# Side-chain swaps in a minibinder against a Bet v I/major latex protein domain

The target was a Bet v I/Major latex protein domain-containing protein from Pentapetalae, and the sequence used may be just one domain of it. The site was a mostly helical surface, with alanines and larger hydrophobic side chains among charged and polar residues.

Target sequence: MGVLTITEDISSPVPASKLFKALILDGSQFKSVKHRVDLLDKEKMTYAYTMIEGDALMGILESISYEVKLEPSPTGGCIGKNISKYNTKPGIEIKEEDVKAGKEKAAALFKAVEAYLLANPDAYA

The binder was a 94-residue minibinder that faced this site mainly with its first helix.

Starting sequence: GPGEIEEFVIKRPNQALAFLFELAPKDMSPENIKRFREDVLEVFGKGLPVKKAMEKILQIAKDTLEREEAIDMEFEVTEDENGKLTFKIKERRR

Co-folded model of the target and the binder:
Amino acid sequence: MGVLTITEDISSPVPASKLFKALILDGSQFKSVKHRVDLLDKEKMTYAYTMIEGDALMGILESISYEVKLEPSPTGGCIGKNISKYNTKPGIEIKEEDVKAGKEKAAALFKAVEAYLLANPDAYA
Amino acid sequence: GPGEIEEFVIKRPNQALAFLFELAPKDMSPENIKRFREDVLEVFGKGLPVKKAMEKILQIAKDTLEREEAIDMEFEVTEDENGKLTFKIKERRR
Repeated sequence: MGVLTITEDISSPVPASKLFKALILDGSQFKSVKHRVDLLDKEKMTYAYTMIEGDALMGILESISYEVKLEPSPTGGCIGKNISKYNTKPGIEIKEEDVKAGKEKAAALFKAVEAYLLANPDAYA
Repeated sequence: GPGEIEEFVIKRPNQALAFLFELAPKDMSPENIKRFREDVLEVFGKGLPVKKAMEKILQIAKDTLEREEAIDMEFEVTEDENGKLTFKIKERRR
């Protein structure tokens, strides 16, 4: 059984608490239908969940787990990390390039939510 | 099954985006992702009232899912006496 671990840095001019509410808390209400929520800590701005079924497993993964943590940036916005772990079936190896499409989809959602919050500063105030 | 109706209370356009991304295939085409991003950023750049922004974002979501052949949707948006938006969808799968 192998694990591909991908760590990605998060940076945004949007304050961390606002980004966490919009991207994570509001977004998570739809994820719990198809995923196991492992941790949601609003004070530490940490969210973890695991996908154990679905097309994203590609027939070669046992699970995909995700963890995101956001923090206030010293410059007034947000910094954070997103950690993804792709747990493969025995004898299978995957590379970061194999999960590129999912990463691009997640990045598109992030940029869209960020743009909304920048255009609507009163949201989540 | 075909013809099921799901009801959601969505107050903000970013919630509609999150809903879309739960319905979309994990391997969306890069071209479709780019198109989606461009369309959404244009809407948010216009500074529209929330209801109009919501309607446009929902239409972009529908168009995006149809390009992926993921679902065929019909939807309506209703507004209650307090201005809260609710939408219903009829989800059809291929």

All structures and binding outcomes here were computed, not measured. Each mutant was built on the working design, meaning the best one up to that point, and compared with it.

## 1. Phe21Leu

For Phe21Leu, the model expected binding to fall. Binder Phe21, in the first helix, lay against target Lys105, Ala108 and Leu109 and made a backbone hydrogen bond to Lys105. The leucine mutant could not be placed reliably. Leucine is hydrophobic too, but it may have covered this patch less well than a flat ring.

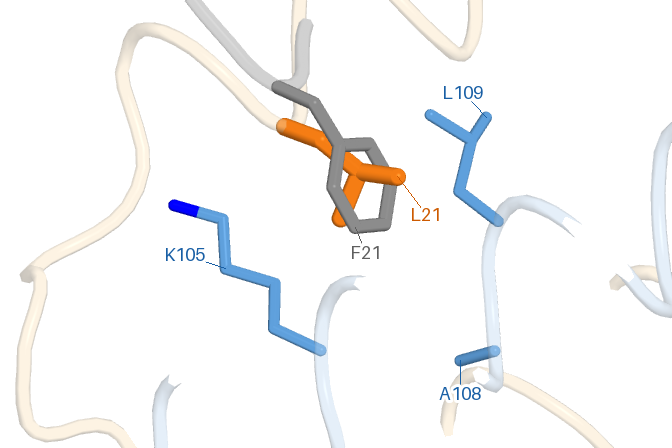
Phe21Leu, with the old side chain in gray, the new one in orange, and target Lys105, Ala108 and Leu109 in blue. Each close-up shows one of several predicted models, with close polar atoms joined by dashes; the description keeps to bonds found in a majority of the models.

## 2. Arg12Lys and Asn14Asp

Under Arg12Lys and Asn14Asp, predicted binding was impaired. The binder's loop residue Arg12 had touched target Tyr116 and Tyr124, while Asn14, in the first helix, met Tyr116 and hydrogen-bonded to Tyr124. No dependable complex emerged. Burying a negative charge beside those rings could have been costly, but neither swap was tested alone.

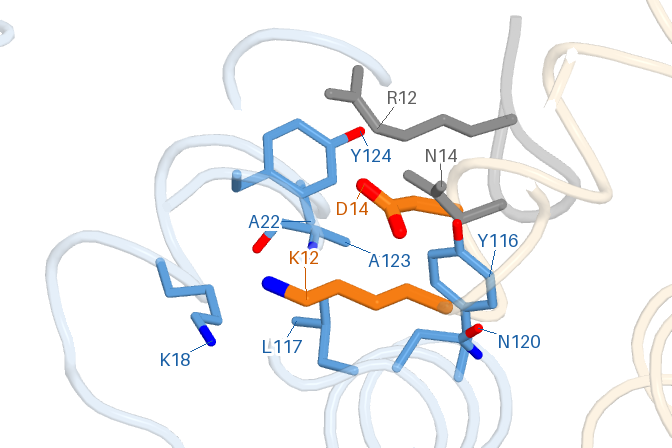
Arg12Lys and Asn14Asp laid onto the working design's pose, near target Ala22, Tyr116 and Tyr124.

## 3. Gln15Ser and Leu17Trp

With Gln15Ser and Leu17Trp, engagement with the target likely faded. In the binder's first helix, Gln15 had rested on target Asp26 and Leu17 on target Ala112. The mutant's placement was uncertain. Serine may have been too short to reach, tryptophan too bulky to fit, or both.

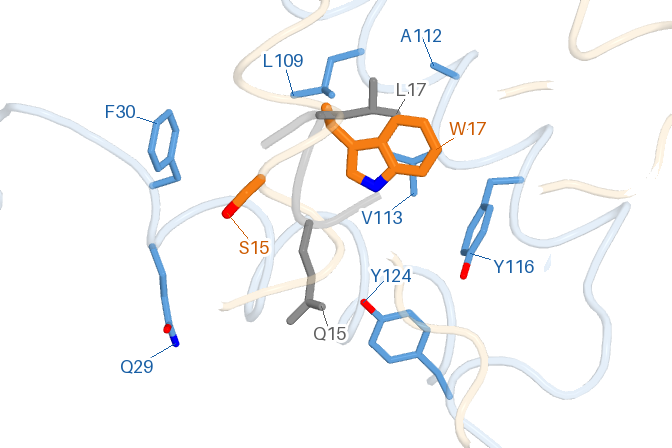
Gln15Ser and Leu17Trp, with target residues including Phe30, Leu109, Ala112 and Tyr116.

## 4. Leu17Tyr

Leu17Tyr in the binder weakened predicted binding. Leucine's contact with target Ala112 gave way to an arrangement the model could not settle. An alanine lets a neighbouring helix come close, so there may have been little room for a rigid aromatic ring, which would also fit the tryptophan mutant.

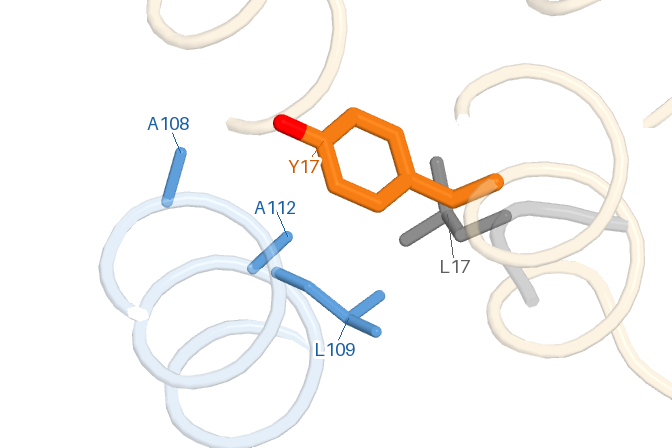
Leu17Tyr beside target Ala108, Leu109 and Ala112.

## 5. Phe21Ile

Phe21Ile was expected to weaken the complex. No convincing binding mode replaced the ring's packing on target Lys105, Ala108 and Leu109. Isoleucine branches next to the backbone and has a shorter reach than phenylalanine. Taken with leucine, it suggested that hydrophobicity alone was not enough here.

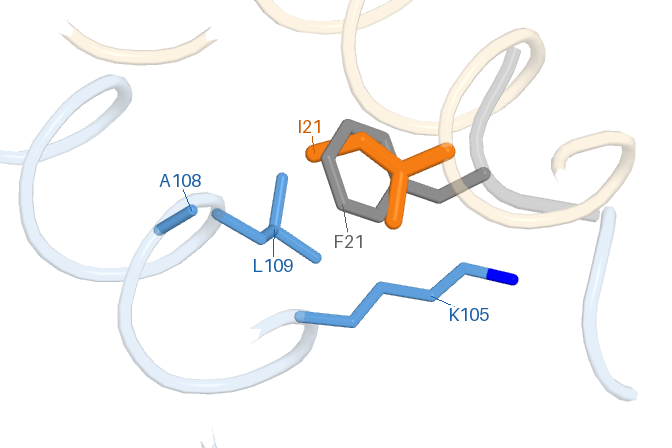
Phe21Ile facing target Lys105, Ala108 and Leu109.

## 6. Phe44Asp

For Phe44Asp, the model expected binding to drop. Phe44 reached from the binder's second helix to target Ala112, Ala115 and Tyr116. The mutant had no trustworthy pose, plausibly because a short carboxylate gives up ring packing and finds no charged partner among those residues.

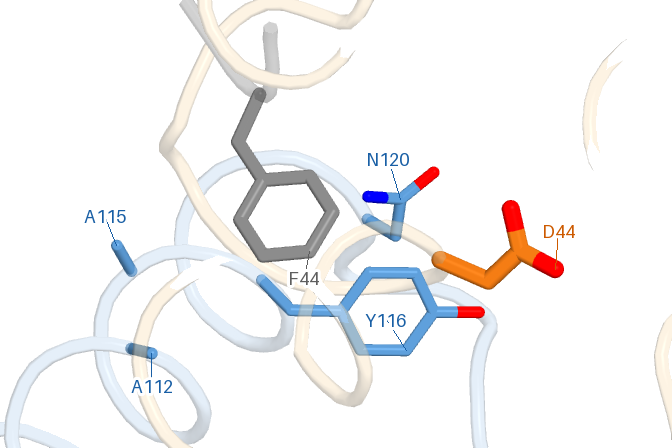
Phe44Asp laid onto the working design's pose, with target Ala112, Ala115, Tyr116 and Asn120.

## 7. Phe44Ala

Under Phe44Ala, modelled binding was impaired. Only a methyl group remained where the ring had covered target Ala112, Ala115 and Tyr116, and the docking became unreliable. Since alanine is uncharged and suits a helix, the missing ring was the simplest explanation for both swaps at this position.

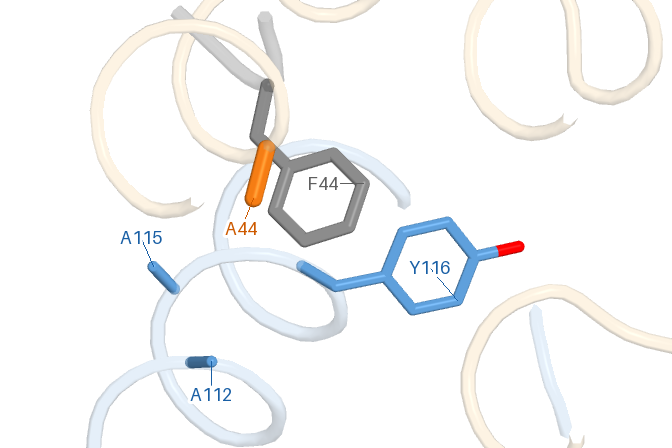
Phe44Ala opposite target Ala112, Ala115 and Tyr116.

## 8. Pro13Leu

The Pro13Leu mutant's hold on the target likely loosened. Pro13 sat at the start of the binder's first helix, against target Tyr116, and the leucine's contacts could not be established. Proline often suits a helix's first turn, and its compact ring may have fitted the tyrosine better than a longer, flexible side chain.

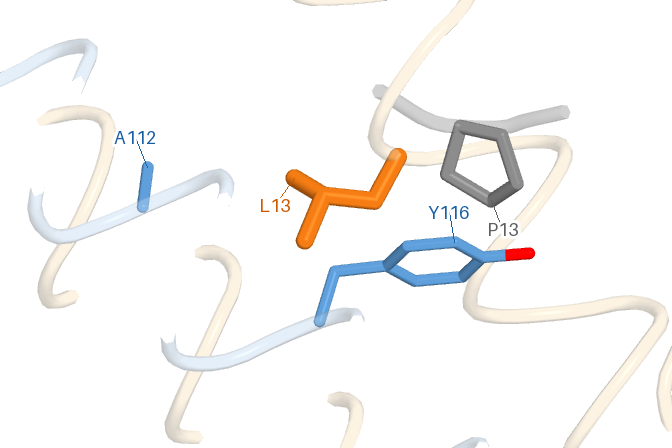
Pro13Leu overlaid on the working design's pose, near target Ala112 and Tyr116.

## 9. Phe21Tyr and Met28Trp

Phe21Tyr and Met28Trp together lowered predicted binding. Binder Phe21 had covered target Lys105, Ala108 and Leu109, whereas Met28, in a loop, only grazed target Ala101 and Lys105. The model found no firm placement. A hydroxyl on a nonpolar patch or extra bulk in the loop could each have been responsible.

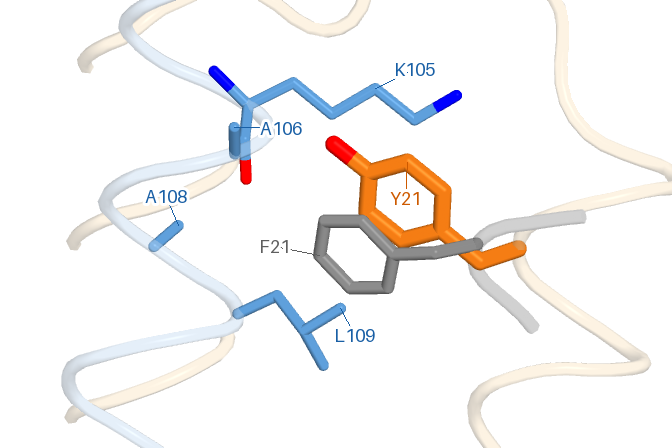
Phe21Tyr laid onto the working design's pose, with target Lys105, Ala106, Ala108 and Leu109.

## 10. Pro30Tyr and Arg37Phe

Pro30Tyr with Arg37Phe was expected to weaken the complex. Both positions lay in the binder's second helix, where Pro30 had brushed target Glu104 and Arg37 had only just reached target Ala108. Putting rings at these marginal positions left the pose in doubt, and such light contacts did not explain why.

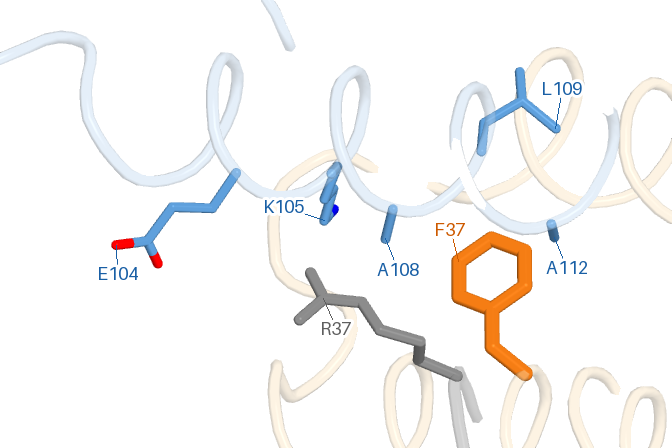
Arg37Phe near target Glu104, Lys105, Ala108, Leu109 and Ala112.

## 11. Phe21Ser

For Phe21Ser, the model expected binding to decline. It offered no reliable complex to inspect, but a small polar serine presumably could not cover target Lys105, Ala108 and Leu109 as the ring had. This agreed with the leucine and isoleucine mutants.

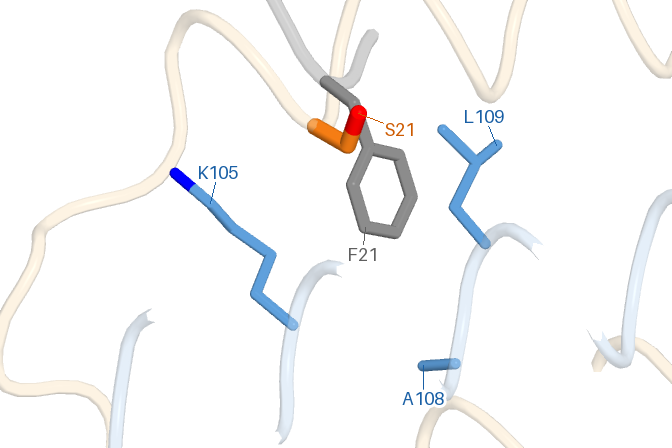
Phe21Ser alongside target Lys105, Ala108 and Leu109.

## 12. Ala18Arg

Under Ala18Arg, computed binding suffered. Ala18, in the binder's first helix, had sat against target Phe30, and the arginine mutant lacked a well-defined position on the target. A long, charged side chain was probably hard to accommodate at this close, nonpolar contact.

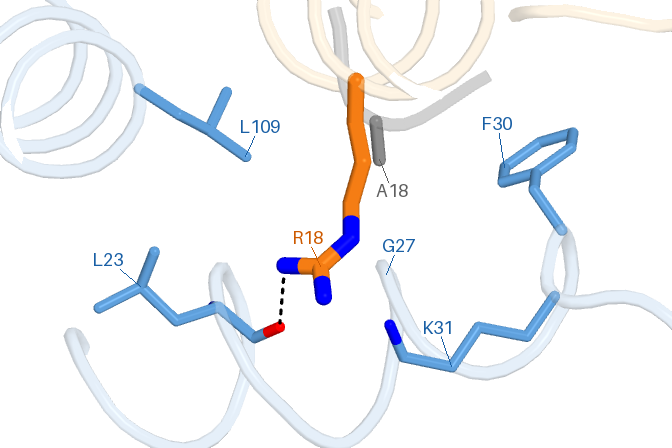
Ala18Arg among target Leu23, Gly27, Phe30, Lys31 and Leu109.

## 13. Pro30Tyr

With Pro30Tyr alone, engagement likely faded. The proline's glancing contact with target Glu104 did not account for this, and the mutant's pose was too uncertain to help. Proline may have helped shape the binder's second helix. This swap was enough to hurt without Arg37Phe, and the starting sequence remained the working design.

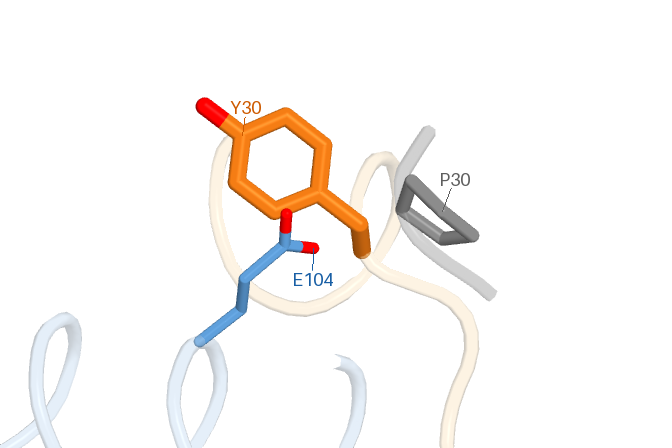
Pro30Tyr superimposed on the working design's pose, beside target Glu104.

## 14. Pro25Gln

Pro25Gln in the binder greatly strengthened predicted binding, and the mutant became the working design. Pro25, late in the first helix, had hardly reached target Lys105, whereas glutamine packed against it. Proline lacks the backbone NH needed for helical hydrogen bonding, so replacing it this far along the helix may have relieved a distortion.

The pose also shifted. Binder Arg12 left target Tyr116 for a salt bridge with target Asp26, and binder Gln15 gained a hydrogen bond to the Asp26 backbone. Binder Phe8 lost its contact with target Phe30, and binder Phe21 lost its backbone hydrogen bond to Lys105. The benefit may therefore have come from reseating the interface as much as from the glutamine itself.

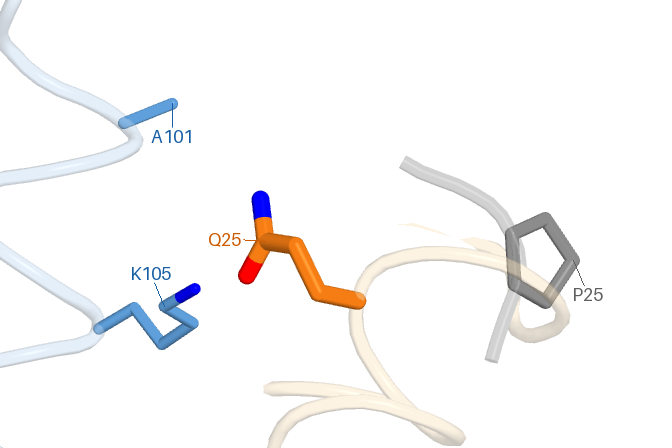
Pro25Gln, with the old binder laid onto the new pose, near target Ala101 and Lys105.

## 15. Arg12Thr and Phe21Tyr

Arg12Thr with Phe21Tyr was expected to weaken the complex severely, and neither swap was kept. In the working design, binder Arg12 paired with target Asp26, and binder Phe21 now lay on target Ala108, Leu109 and Ala112. The mutant could not be docked with confidence. Threonine cannot form that salt bridge, and tyrosine brings a hydroxyl to a nonpolar surface, so either or both could have mattered.

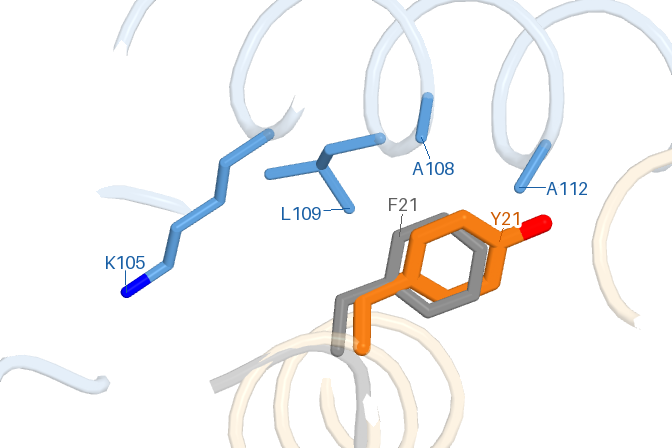
Phe21Tyr with target Lys105, Ala108, Leu109 and Ala112.

## 16. Asn14Val and Ala18Val

For Asn14Val with Ala18Val, the model expected binding to rise, and both first-helix swaps joined the working design. Binder Asn14 had touched target Val113, Tyr116 and Tyr124, with hydrogen bonds to Tyr124 and the backbone of target Ala22. Valine gave up those bonds but packed against all of these residues. Binder Ala18 had rested on target Leu109 since the shift, and Val18 kept that contact while also reaching target Phe30.

Elsewhere, binder Leu17 lost contact with target Ala112, as did binder Phe44 with target Ala119. Better hydrophobic filling seemed to outweigh the losses, though the credit could not be divided between the valines.

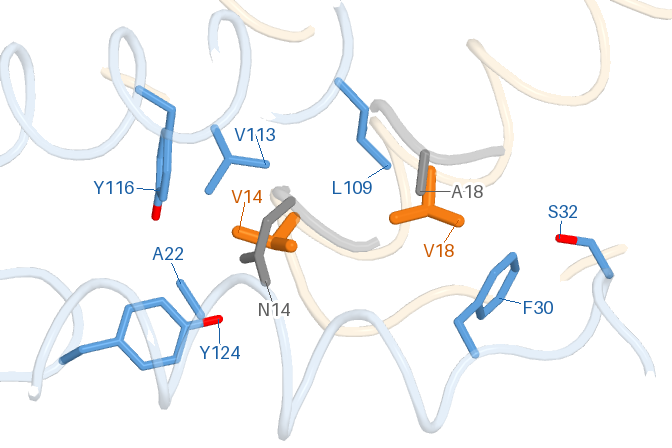
Asn14Val and Ala18Val, with target Ala22, Phe30, Leu109, Val113, Tyr116 and Tyr124.

## 17. Gln25Ser and Arg37Glu

Under Gln25Ser and Arg37Glu, predicted binding was roughly preserved, and the working design stayed as it was. Binder Ser25 kept the contact with target Lys105 and added a hydrogen bond to it. Binder Glu37 lay against target Ala108, as arginine had. Meanwhile, binder Glu22 traded its salt bridge with Lys105 for hydrogen bonds to target Ser32, so gains and losses may have cancelled.

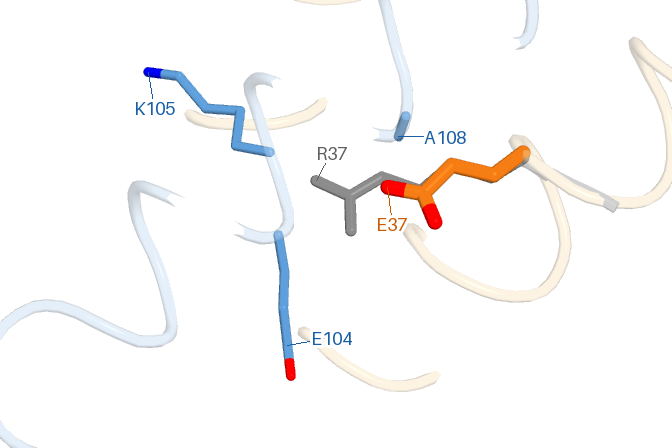
Arg37Glu near target Glu104, Lys105 and Ala108.

## 18. Gln25Ser

The Gln25Ser mutant's engagement likely remained steady, and glutamine was retained. Serine rested against target Lys105 just as the longer side chain had. That suggested the earlier gain at binder position 25 owed more to removing proline than to adding glutamine. Set beside the previous mutant, it also implied that Arg37Glu had made little difference.

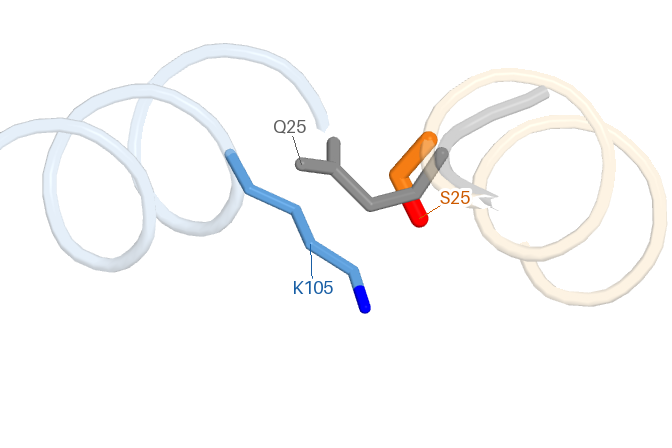
Gln25Ser beside target Lys105.

## The best design and what the predictions favored

The best design overall carried Asn14Val, Ala18Val and Pro25Gln. It had a confidently modelled interface and was predicted to bind far better than the starting design.

Final sequence: GPGEIEEFVIKRPVQALVFLFELAQKDMSPENIKRFREDVLEVFGKGLPVKKAMEKILQIAKDTLEREEAIDMEFEVTEDENGKLTFKIKERRR

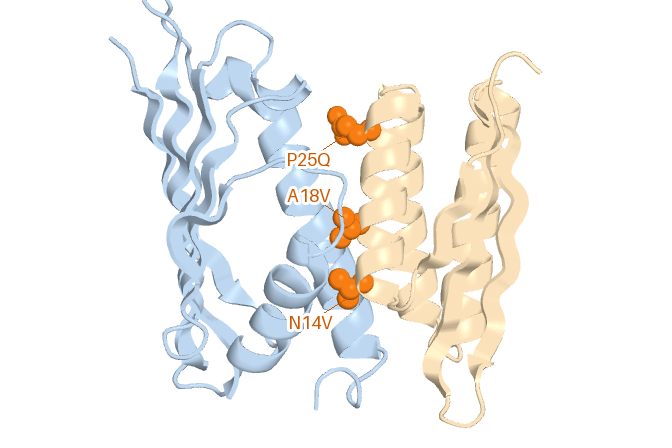
The whole final complex, with the target in pale blue, the binder in pale orange, and the side chains changed by Asn14Val, Ala18Val and Pro25Gln as orange spheres.

The predictions favored a closely fitted hydrophobic face. Binder Phe21 covered target Ala108, Leu109 and Ala112, and binder Phe44 covered target Ala115 and Tyr116. Every smaller replacement tried at either position fared worse, as did both pairs containing Phe21Tyr. Valines at binder positions 14 and 18 were favored together, the first against target Ala22, Val113, Tyr116 and Tyr124, the second against target Phe30 and Leu109. Binder Ile10 and Phe19 added further packing on Phe30.

Polar contacts bordered that face. Binder Arg12 and Gln15 engaged target Asp26, and binder Glu22 paired with target Lys105, though none was tested by a single swap. Proline's value depended on its place: the model preferred it to leucine at binder position 13 and to tyrosine at 30, but favored glutamine or serine at 25.

The predictions argued against aromatic bulk at binder position 17, arginine at 18, and giving up either phenylalanine at 21 or 44. Most of those swaps were tested before the pose shifted, so they apply most directly to the starting geometry. Overall, the model favored keeping both rings, placing compact nonpolar side chains at 14 and 18, and leaving proline out of the far end of the first helix.